Our target is a TfoX/Sxy family protein from a Myxococcales bacterium, possibly a single domain of it. Its binding site is a set of strands and loops rich in methionine, with charged and polar side chains around the greasy patches.

Here is the target's sequence: MAYDEKLAARIRKLLSASQLLGAQQVEEKRVMGKLAFMVNGSMCCSVSEDSLLIRVHPEEREALLSQPHVSAMQMGKRTMRGFVRIAPPAYRSVAALRQWLERGINAGAK

And here is our starting minibinder, 67 residues long: GKKLEKKFEKLLEKLYDLVEKLEKKNGKKFVKAFNAAEYFSKQEKKKLSSKELKKHIKFIEKFLKNQ

Co-folded model of the target and the binder:
């Protein structure tokens, strides 16, 4: 029940290189088997065993959900409209992962 | 049993309420509540023993009390 450590390492690399991402202060918080990346005091993403949760602006959510491998973040019958969950094909490339992280950081800045 | 399952469900709804409240604060408390809520929402879908239910209930009660 551990989070995907290879994905976490990829995210860590991108965030540490990340003058381009605007990530001035990065903290990791491990809770309940997941690893959240806090950027400038806001959770931008959270790594699970088989997926990546990304913060989004709620107004982008519907467009993003129309893409393959992107799904709503559900908790019971509730939907967390500030997030989407993405499966590995959506972040397979370095470029795709970087774009998702940038989105999460930008959504968390507000 | 059913009594414990209903208690777990009610506590989980309170945890979801907390997550929604803390989302506006967007800090470490939010992350902690959010990940706990996600974890326990997945546990609710499993067949849990009375021992597991009591353990989860106790954890969530303590978590909510400390907010």
């Amino acid at each position: 029940m551990a989070y995907d450590e290879k994905l976490a390492a990829r995210i860590r690399k991108l965030l540490s290189a990340s003058q381009l991402l605007g990530a001035q202060q990065v903290e990791e918080k491990r809770v309940m088997g997941k690893l959240a990346f806090m950027v400038n005091g806001s959770m931008c993403c959270s790594v699970s065993e088989d997926s990546l949760l990304i913060r989004v602006h709620p107004e982008e959510r519907e467009a993003l959900l129309s893409q393959p491998h992107v799904s709503a973040m559900q908790m019971g019958k509730r939907t967390m409209r500030g997030f989407v969950r993405i499966a590995p094909p959506a972040y397979r490339s370095v470029a795709a992962l970087r774009q998702w992280l940038e989105r999460g950081i930008n959504a968390g800045a507000k | 049993g059913k009594k414990l399952e209903k208690k777990f469900e009610k506590l989980l709804e309170k945890l979801y309420d907390l997550v929604e409240k803390l989302e506006k604060k967007n800090g470490k408390k939010f992350v902690k509540a959010f990940n706990a809520a996600e974890y326990f929402s997945k546990q609710e879908k499993k067949k849990l023993s009375s021992k597991e239910l009591k353990k989860h209930i106790k954890f969530i009660e303590k978590f909510l009390k400390n907010q």

The binder's first helix runs along the target's loop from Met75 to Met80, while its second lays Phe30, Val31 and Phe34 against the strands. Every structure and binding outcome we will see is a computational estimate, and none has been measured. Each mutant is compared with the baseline, the best design up to that point.

## Mutant 1: Y16V

Binding with Y16V is predicted to improve. In the first helix, the binder's Tyr16 lies against the target's Met75, Gly76 and Arg78. Valine keeps Met75 and Arg78, and the binder's Ser41 gains a hydrogen bond to the backbone of Gly76. Perhaps the smaller side chain lets that loop settle closer. We carry Y16V forward.

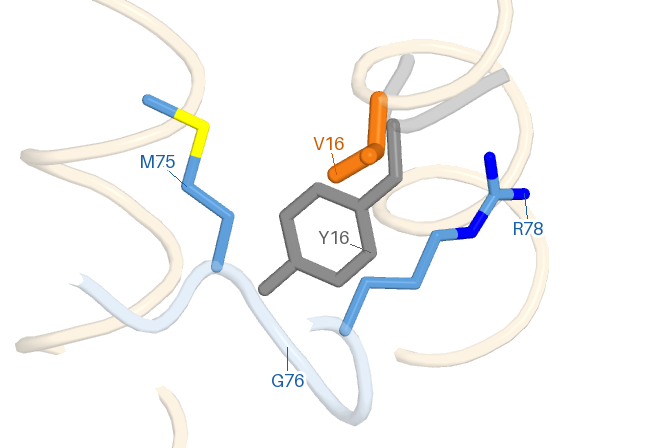
Y16V beside the target's Met75, Gly76 and Arg78, with the old side chain gray, the new one orange and target residues blue. Throughout, dashed lines are the polar contacts of just the one model drawn; the description keeps to bonds found in a majority of the models.

## Mutant 2: E20D

With E20D, the binder is expected to bind about as tightly. Glu20 both leans on the target's Arg78 and forms a salt bridge with it. The shorter aspartate keeps only the salt bridge, which suggests that charge matters more than length here. The baseline stays.

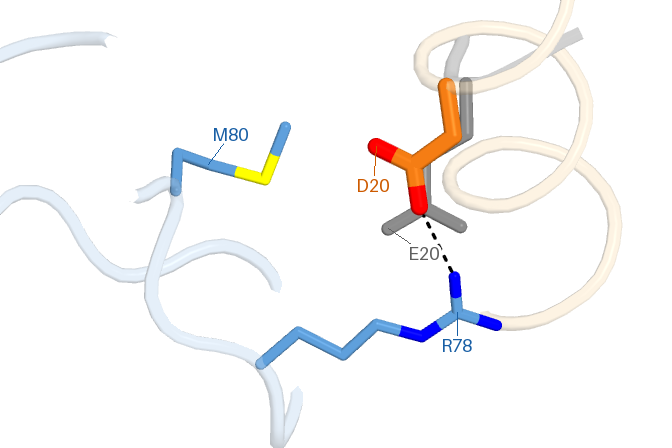
E20D with the target's Arg78 and Met80.

## Mutant 3: K32L

Taken alone, the K32L variant may well match the baseline's predicted binding. The binder's Lys32, in the second helix, sits against the target's like-charged Lys29. Leucine touches the target's Val31 instead, and the binder's Asn35 gains a hydrogen bond to Ser46. That sounds attractive, but yields no clear gain, so we keep lysine.

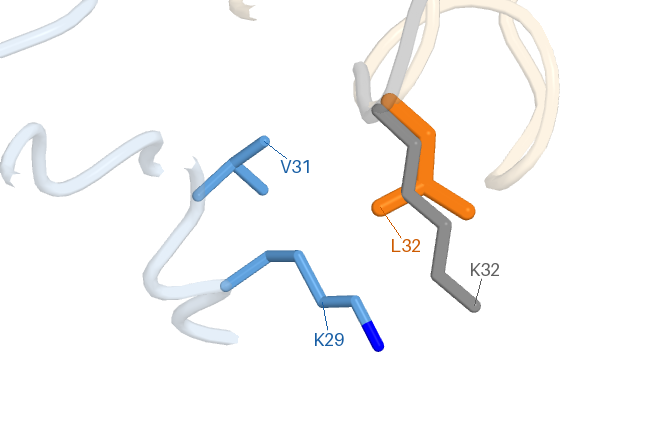
K32L with the target's Lys29 and Val31.

## Mutant 4: S41T

Think of S41T as a neutral edit for predicted binding. Like the binder's Ser41, threonine touches the target's Met75 and hydrogen-bonds to the backbone of Gly76. The hydroxyl survives, and there seems to be room for an extra methyl group. Serine stays.

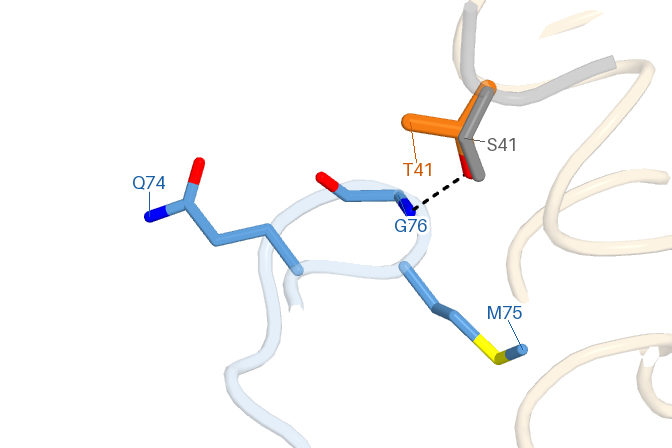
S41T with the target's Gln74, Met75 and Gly76.

## Mutant 5: E44Q

Binding with E44Q holds in the prediction. The binder's Glu44 only grazes the target's Gly76, and glutamine does the same. Out at this edge, the charge appears to matter little, and we leave the baseline alone.

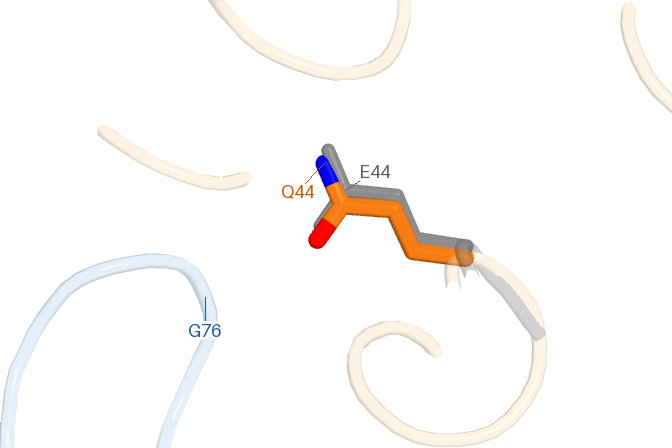
E44Q near the target's Gly76.

## Mutant 6: K28Y

With K28Y, we expect the binder to hold on about as tightly. Its Lys28 makes a salt bridge with the target's Glu27 and touches Met38. Tyrosine trades both for contact with Lys29, while the binder's Asn35 again finds Ser46. Gains and losses may simply cancel. We keep lysine.

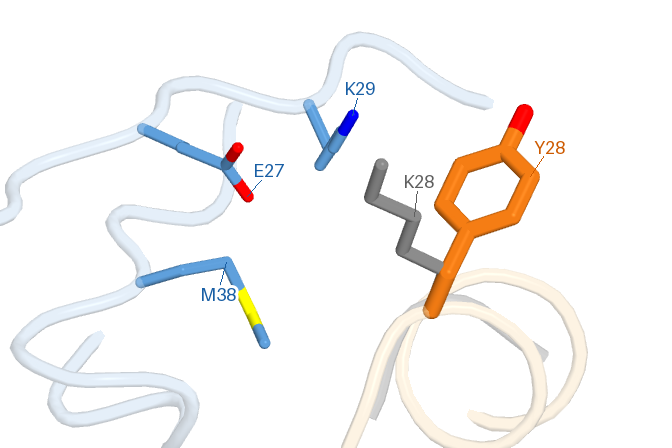
K28Y with the target's Glu27, Lys29 and Met38.

## Mutant 7: K24R

On its own, K24R may well leave computed binding where it is. The binder's Lys24 just brushes the target's Lys110. Arginine hydrogen-bonds to the backbone of Ala107, but also brings its positive charge near Arg55, which could offset the benefit. The baseline is unchanged.

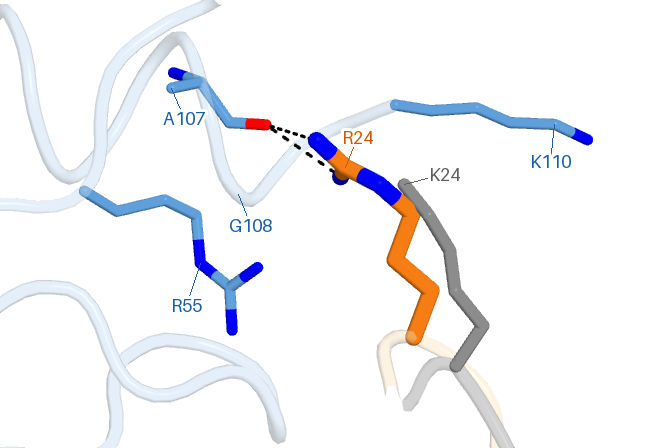
K24R with the target's Arg55, Ala107, Gly108 and Lys110.

## Mutant 8: V16D

Think of V16D as a severe downgrade to predicted binding. The binder's Val16 nestles against the target's Met75 and Arg78. With aspartate, the complex cannot be modelled reliably, so we have no new contacts to read. A plausible cause is the cost of burying a charge where tyrosine and valine both offer nonpolar surface. Valine stays.

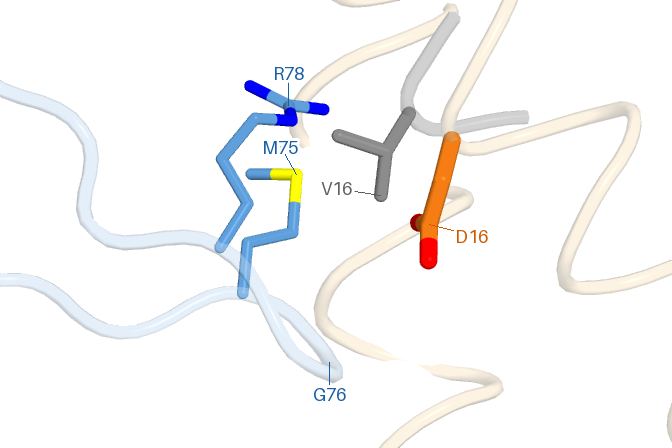
V16D with the target's Met75, Gly76 and Arg78.

## Mutant 9: S41L

Binding with S41L is predicted to worsen. Leucine touches the target's Met75 and Gly76, but cannot make the hydrogen bond that the binder's Ser41 gives to the Gly76 backbone. Since threonine keeps that bond and is tolerated, the missing hydroxyl is a likely cause, though bulk may contribute. We keep serine.

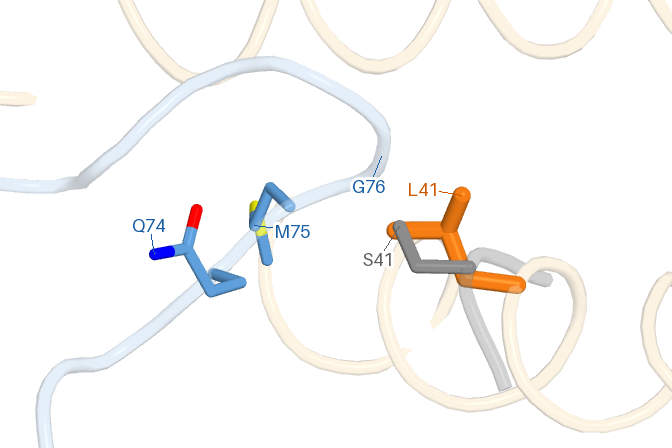
S41L with the target's Gln74, Met75 and Gly76.

## Mutant 10: A37F

With A37F, the binder is expected to bind less tightly. Alanine and phenylalanine both touch the target's Met75, so look at the neighbors. Although the first helix gains contacts, the binder's Phe34 loses Met43 and Phe83, and its Ser41 loses Met75. The ring seems to wedge the second helix away from the target. Alanine stays.

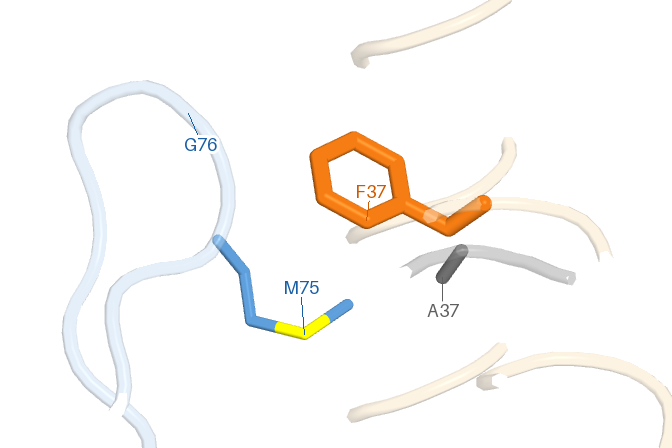
A37F with the target's Met75 and Gly76.

## Mutant 11: F30Q

Taken alone, the F30Q variant may well bind less tightly than the baseline, the prediction says. The binder's Phe30 rests on the target's Met43 and Phe83, whereas glutamine merely skims Arg55. A polar amide is probably a poor substitute for a ring on this greasy patch, so we keep phenylalanine.

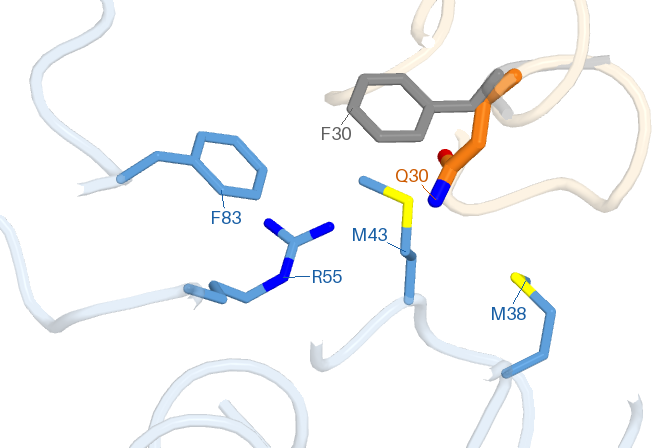
F30Q with the target's Met38, Met43, Arg55 and Phe83.

## Mutant 12: E38Y

Think of E38Y as an even trade in modelled binding. The binder's Glu38 touches the target's Lys34 and Met73 and forms a salt bridge with Arg85. Tyrosine gives up the bridge but adds contact with Leu53, which may compensate. The baseline stands.

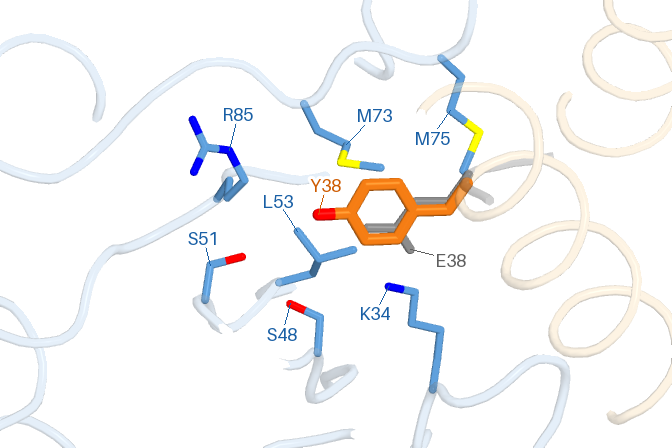
E38Y with the target's Lys34, Leu53, Met73, Arg85 and nearby residues.

## Mutant 13: K24E

Binding with K24E is expected to hold. The binder's Lys24 has only a glancing contact with the target's Lys110, and glutamate finds no lasting partner. With arginine also neutral, this position seems largely indifferent to charge. We keep lysine.

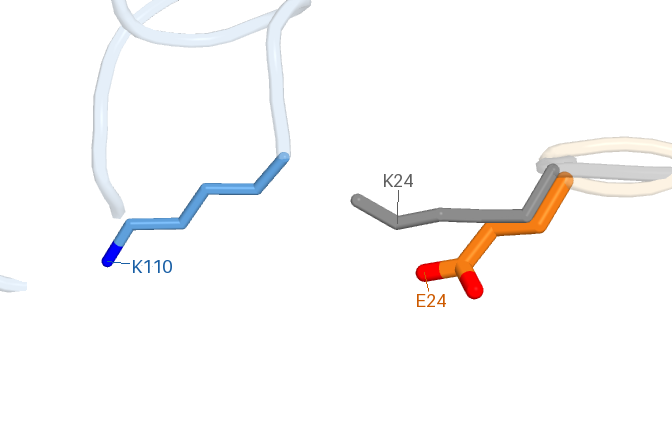
K24E near the target's Lys110.

## Mutant 14: E23R

With E23R, we expect a weaker grip on the target. The binder's Glu23 forms a salt bridge with the target's Arg55, which arginine hardly reaches. The binder's Glu20 also loses its hold on Arg78. Facing positive with positive probably unsettles this end of the first helix. Glutamate stays.

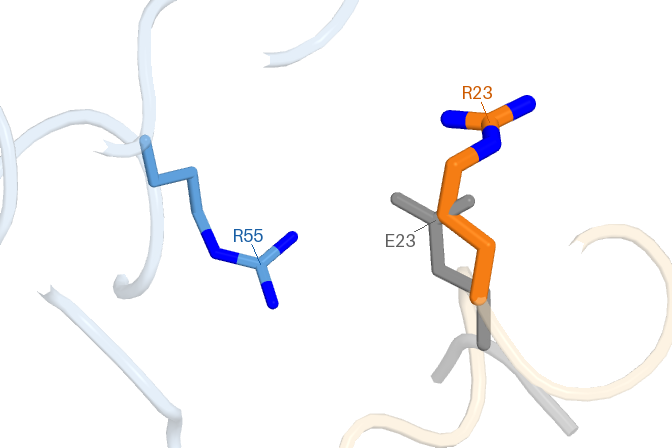
E23R with the target's Arg55.

## Mutant 15: N35E

Taken alone, the N35E variant may well bind more tightly than the baseline, going by the prediction. The binder's Asn35 touches the target's Val31 and Lys34 and hydrogen-bonds to the Val31 backbone. Glutamate still touches both, adds Met32, and hydrogen-bonds to Ser46 instead. Asparagine reaches Ser46 in earlier mutants without a clear gain, so glutamate's length or charge probably matters too. We carry N35E forward.

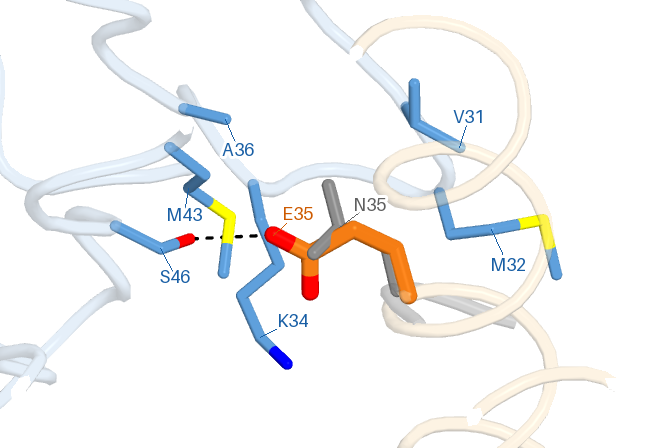
N35E with the target's Val31, Met32, Lys34, Ser46 and nearby residues.

## Mutant 16: A36V

Think of A36V as an upgrade to predicted binding. The binder's Ala36 scarcely reaches the target's Met32, while valine sits properly against it, even as the binder's Glu35 lets that methionine go. A little more hydrophobic bulk appears to fill a gap. A36V joins the baseline.

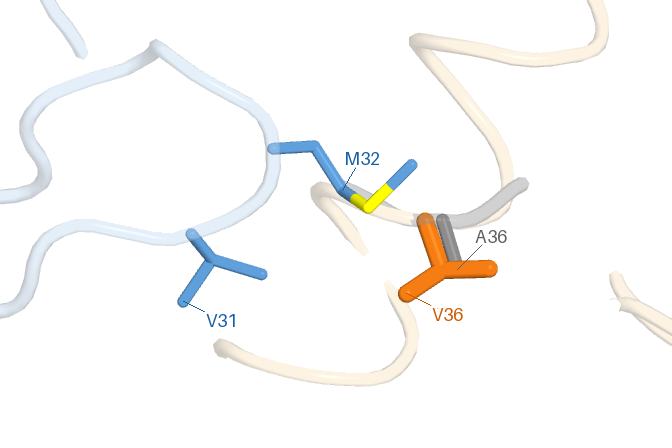
A36V with the target's Val31 and Met32.

## Mutant 17: E38R

Binding with E38R improves in the calculation. In this baseline, the binder's Glu38 forms salt bridges with the target's Lys34 and Arg85 and touches Met73 and Met75. Arginine keeps only Met73 and adds a hydrogen bond to Ser48. Its long reach may suit that serine, but the contacts don't fully explain why this beats the salt bridges. We carry E38R forward.

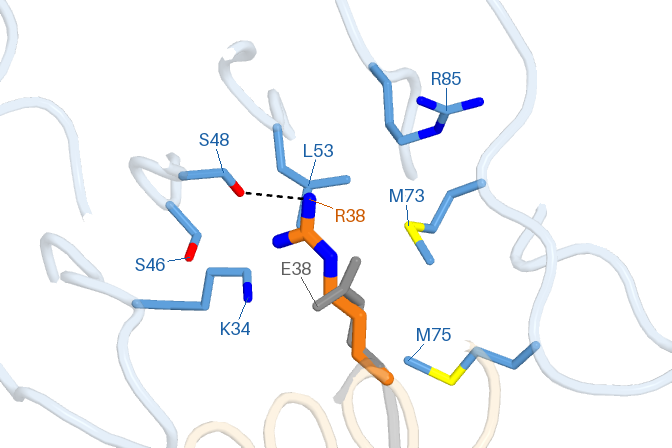
E38R with the target's Lys34, Ser48, Met73, Arg85 and nearby residues.

## Mutant 18: E35D

With E35D, the binder is expected to bind far less tightly. Like the binder's Glu35, aspartate touches the target's Val31 and Lys34, but the hydrogen bond to Ser46 disappears, and the binder's Val36 loses Met32. One carbon shorter, the acid may be stranded in the interface without its partner. We keep glutamate.

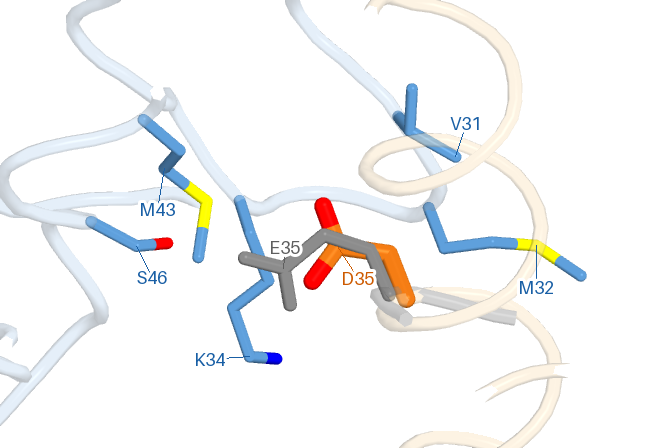
E35D with the target's Val31, Met32, Lys34, Met43 and Ser46.

## Mutant 19: R38M

On its own, R38M may well fall below the baseline in predicted binding. Methionine keeps the contact that the binder's Arg38 makes with the target's Met73 and adds Met75, but cannot replace the hydrogen bond to Ser48. Extra greasy contact apparently does not make up for arginine's polar tip. Arginine stays.

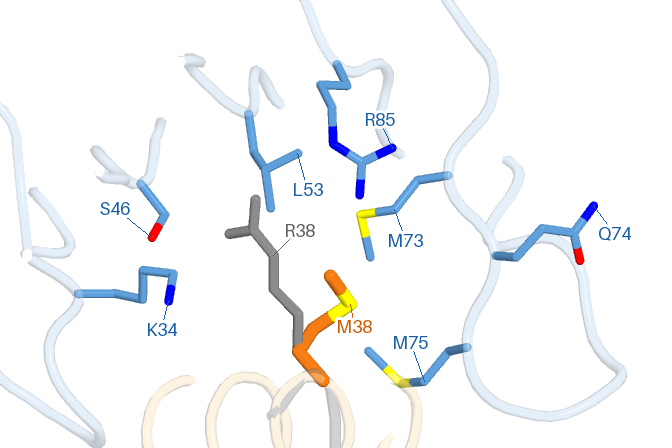
R38M with the target's Met73, Met75 and nearby residues.

## What this target wants

Our best design is mutant 17, which carries Y16V, N35E, A36V and E38R. Its interface is modelled with confidence, and it is predicted to bind far better than the starting design.

Here is its sequence: GKKLEKKFEKLLEKLVDLVEKLEKKNGKKFVKAFEVARYFSKQEKKKLSSKELKKHIKFIEKFLKNQ

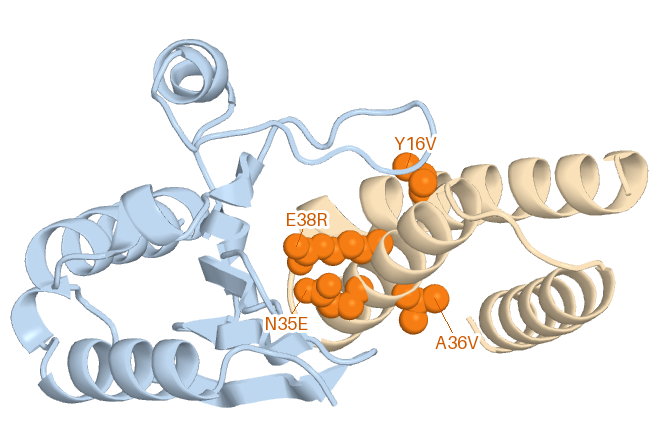
The final complex, with the target pale blue, the binder pale orange and the side chains that differ from the start as orange spheres.

The predictions favor a hydrophobic center with closely fitted side chains. The binder's Phe30 and Phe34, the latter never edited, cover the target's patch around Met43 and Phe83. Valine suits binder position 16, against the target's Met75, and position 36, against Met32, while position 37 does better with alanine than with a ring.

Around that center, they favor polar groups that reach their partners: glutamate at binder position 35 for the target's Ser46, arginine at 38 for Ser48, and serine or threonine at 41 for the Gly76 backbone. Acids at binder positions 20 and 23 answer the target's Arg78 and Arg55. Positions 24, 28, 32 and 44 tolerate the edits tried.

Above all, the predictions argue against aspartate at binder positions 16 and 35. They also discourage replacing the ring at 30 with a polar group, putting a positive charge at 23, and trading the hydrogen bonds at 38 and 41 for purely greasy contact.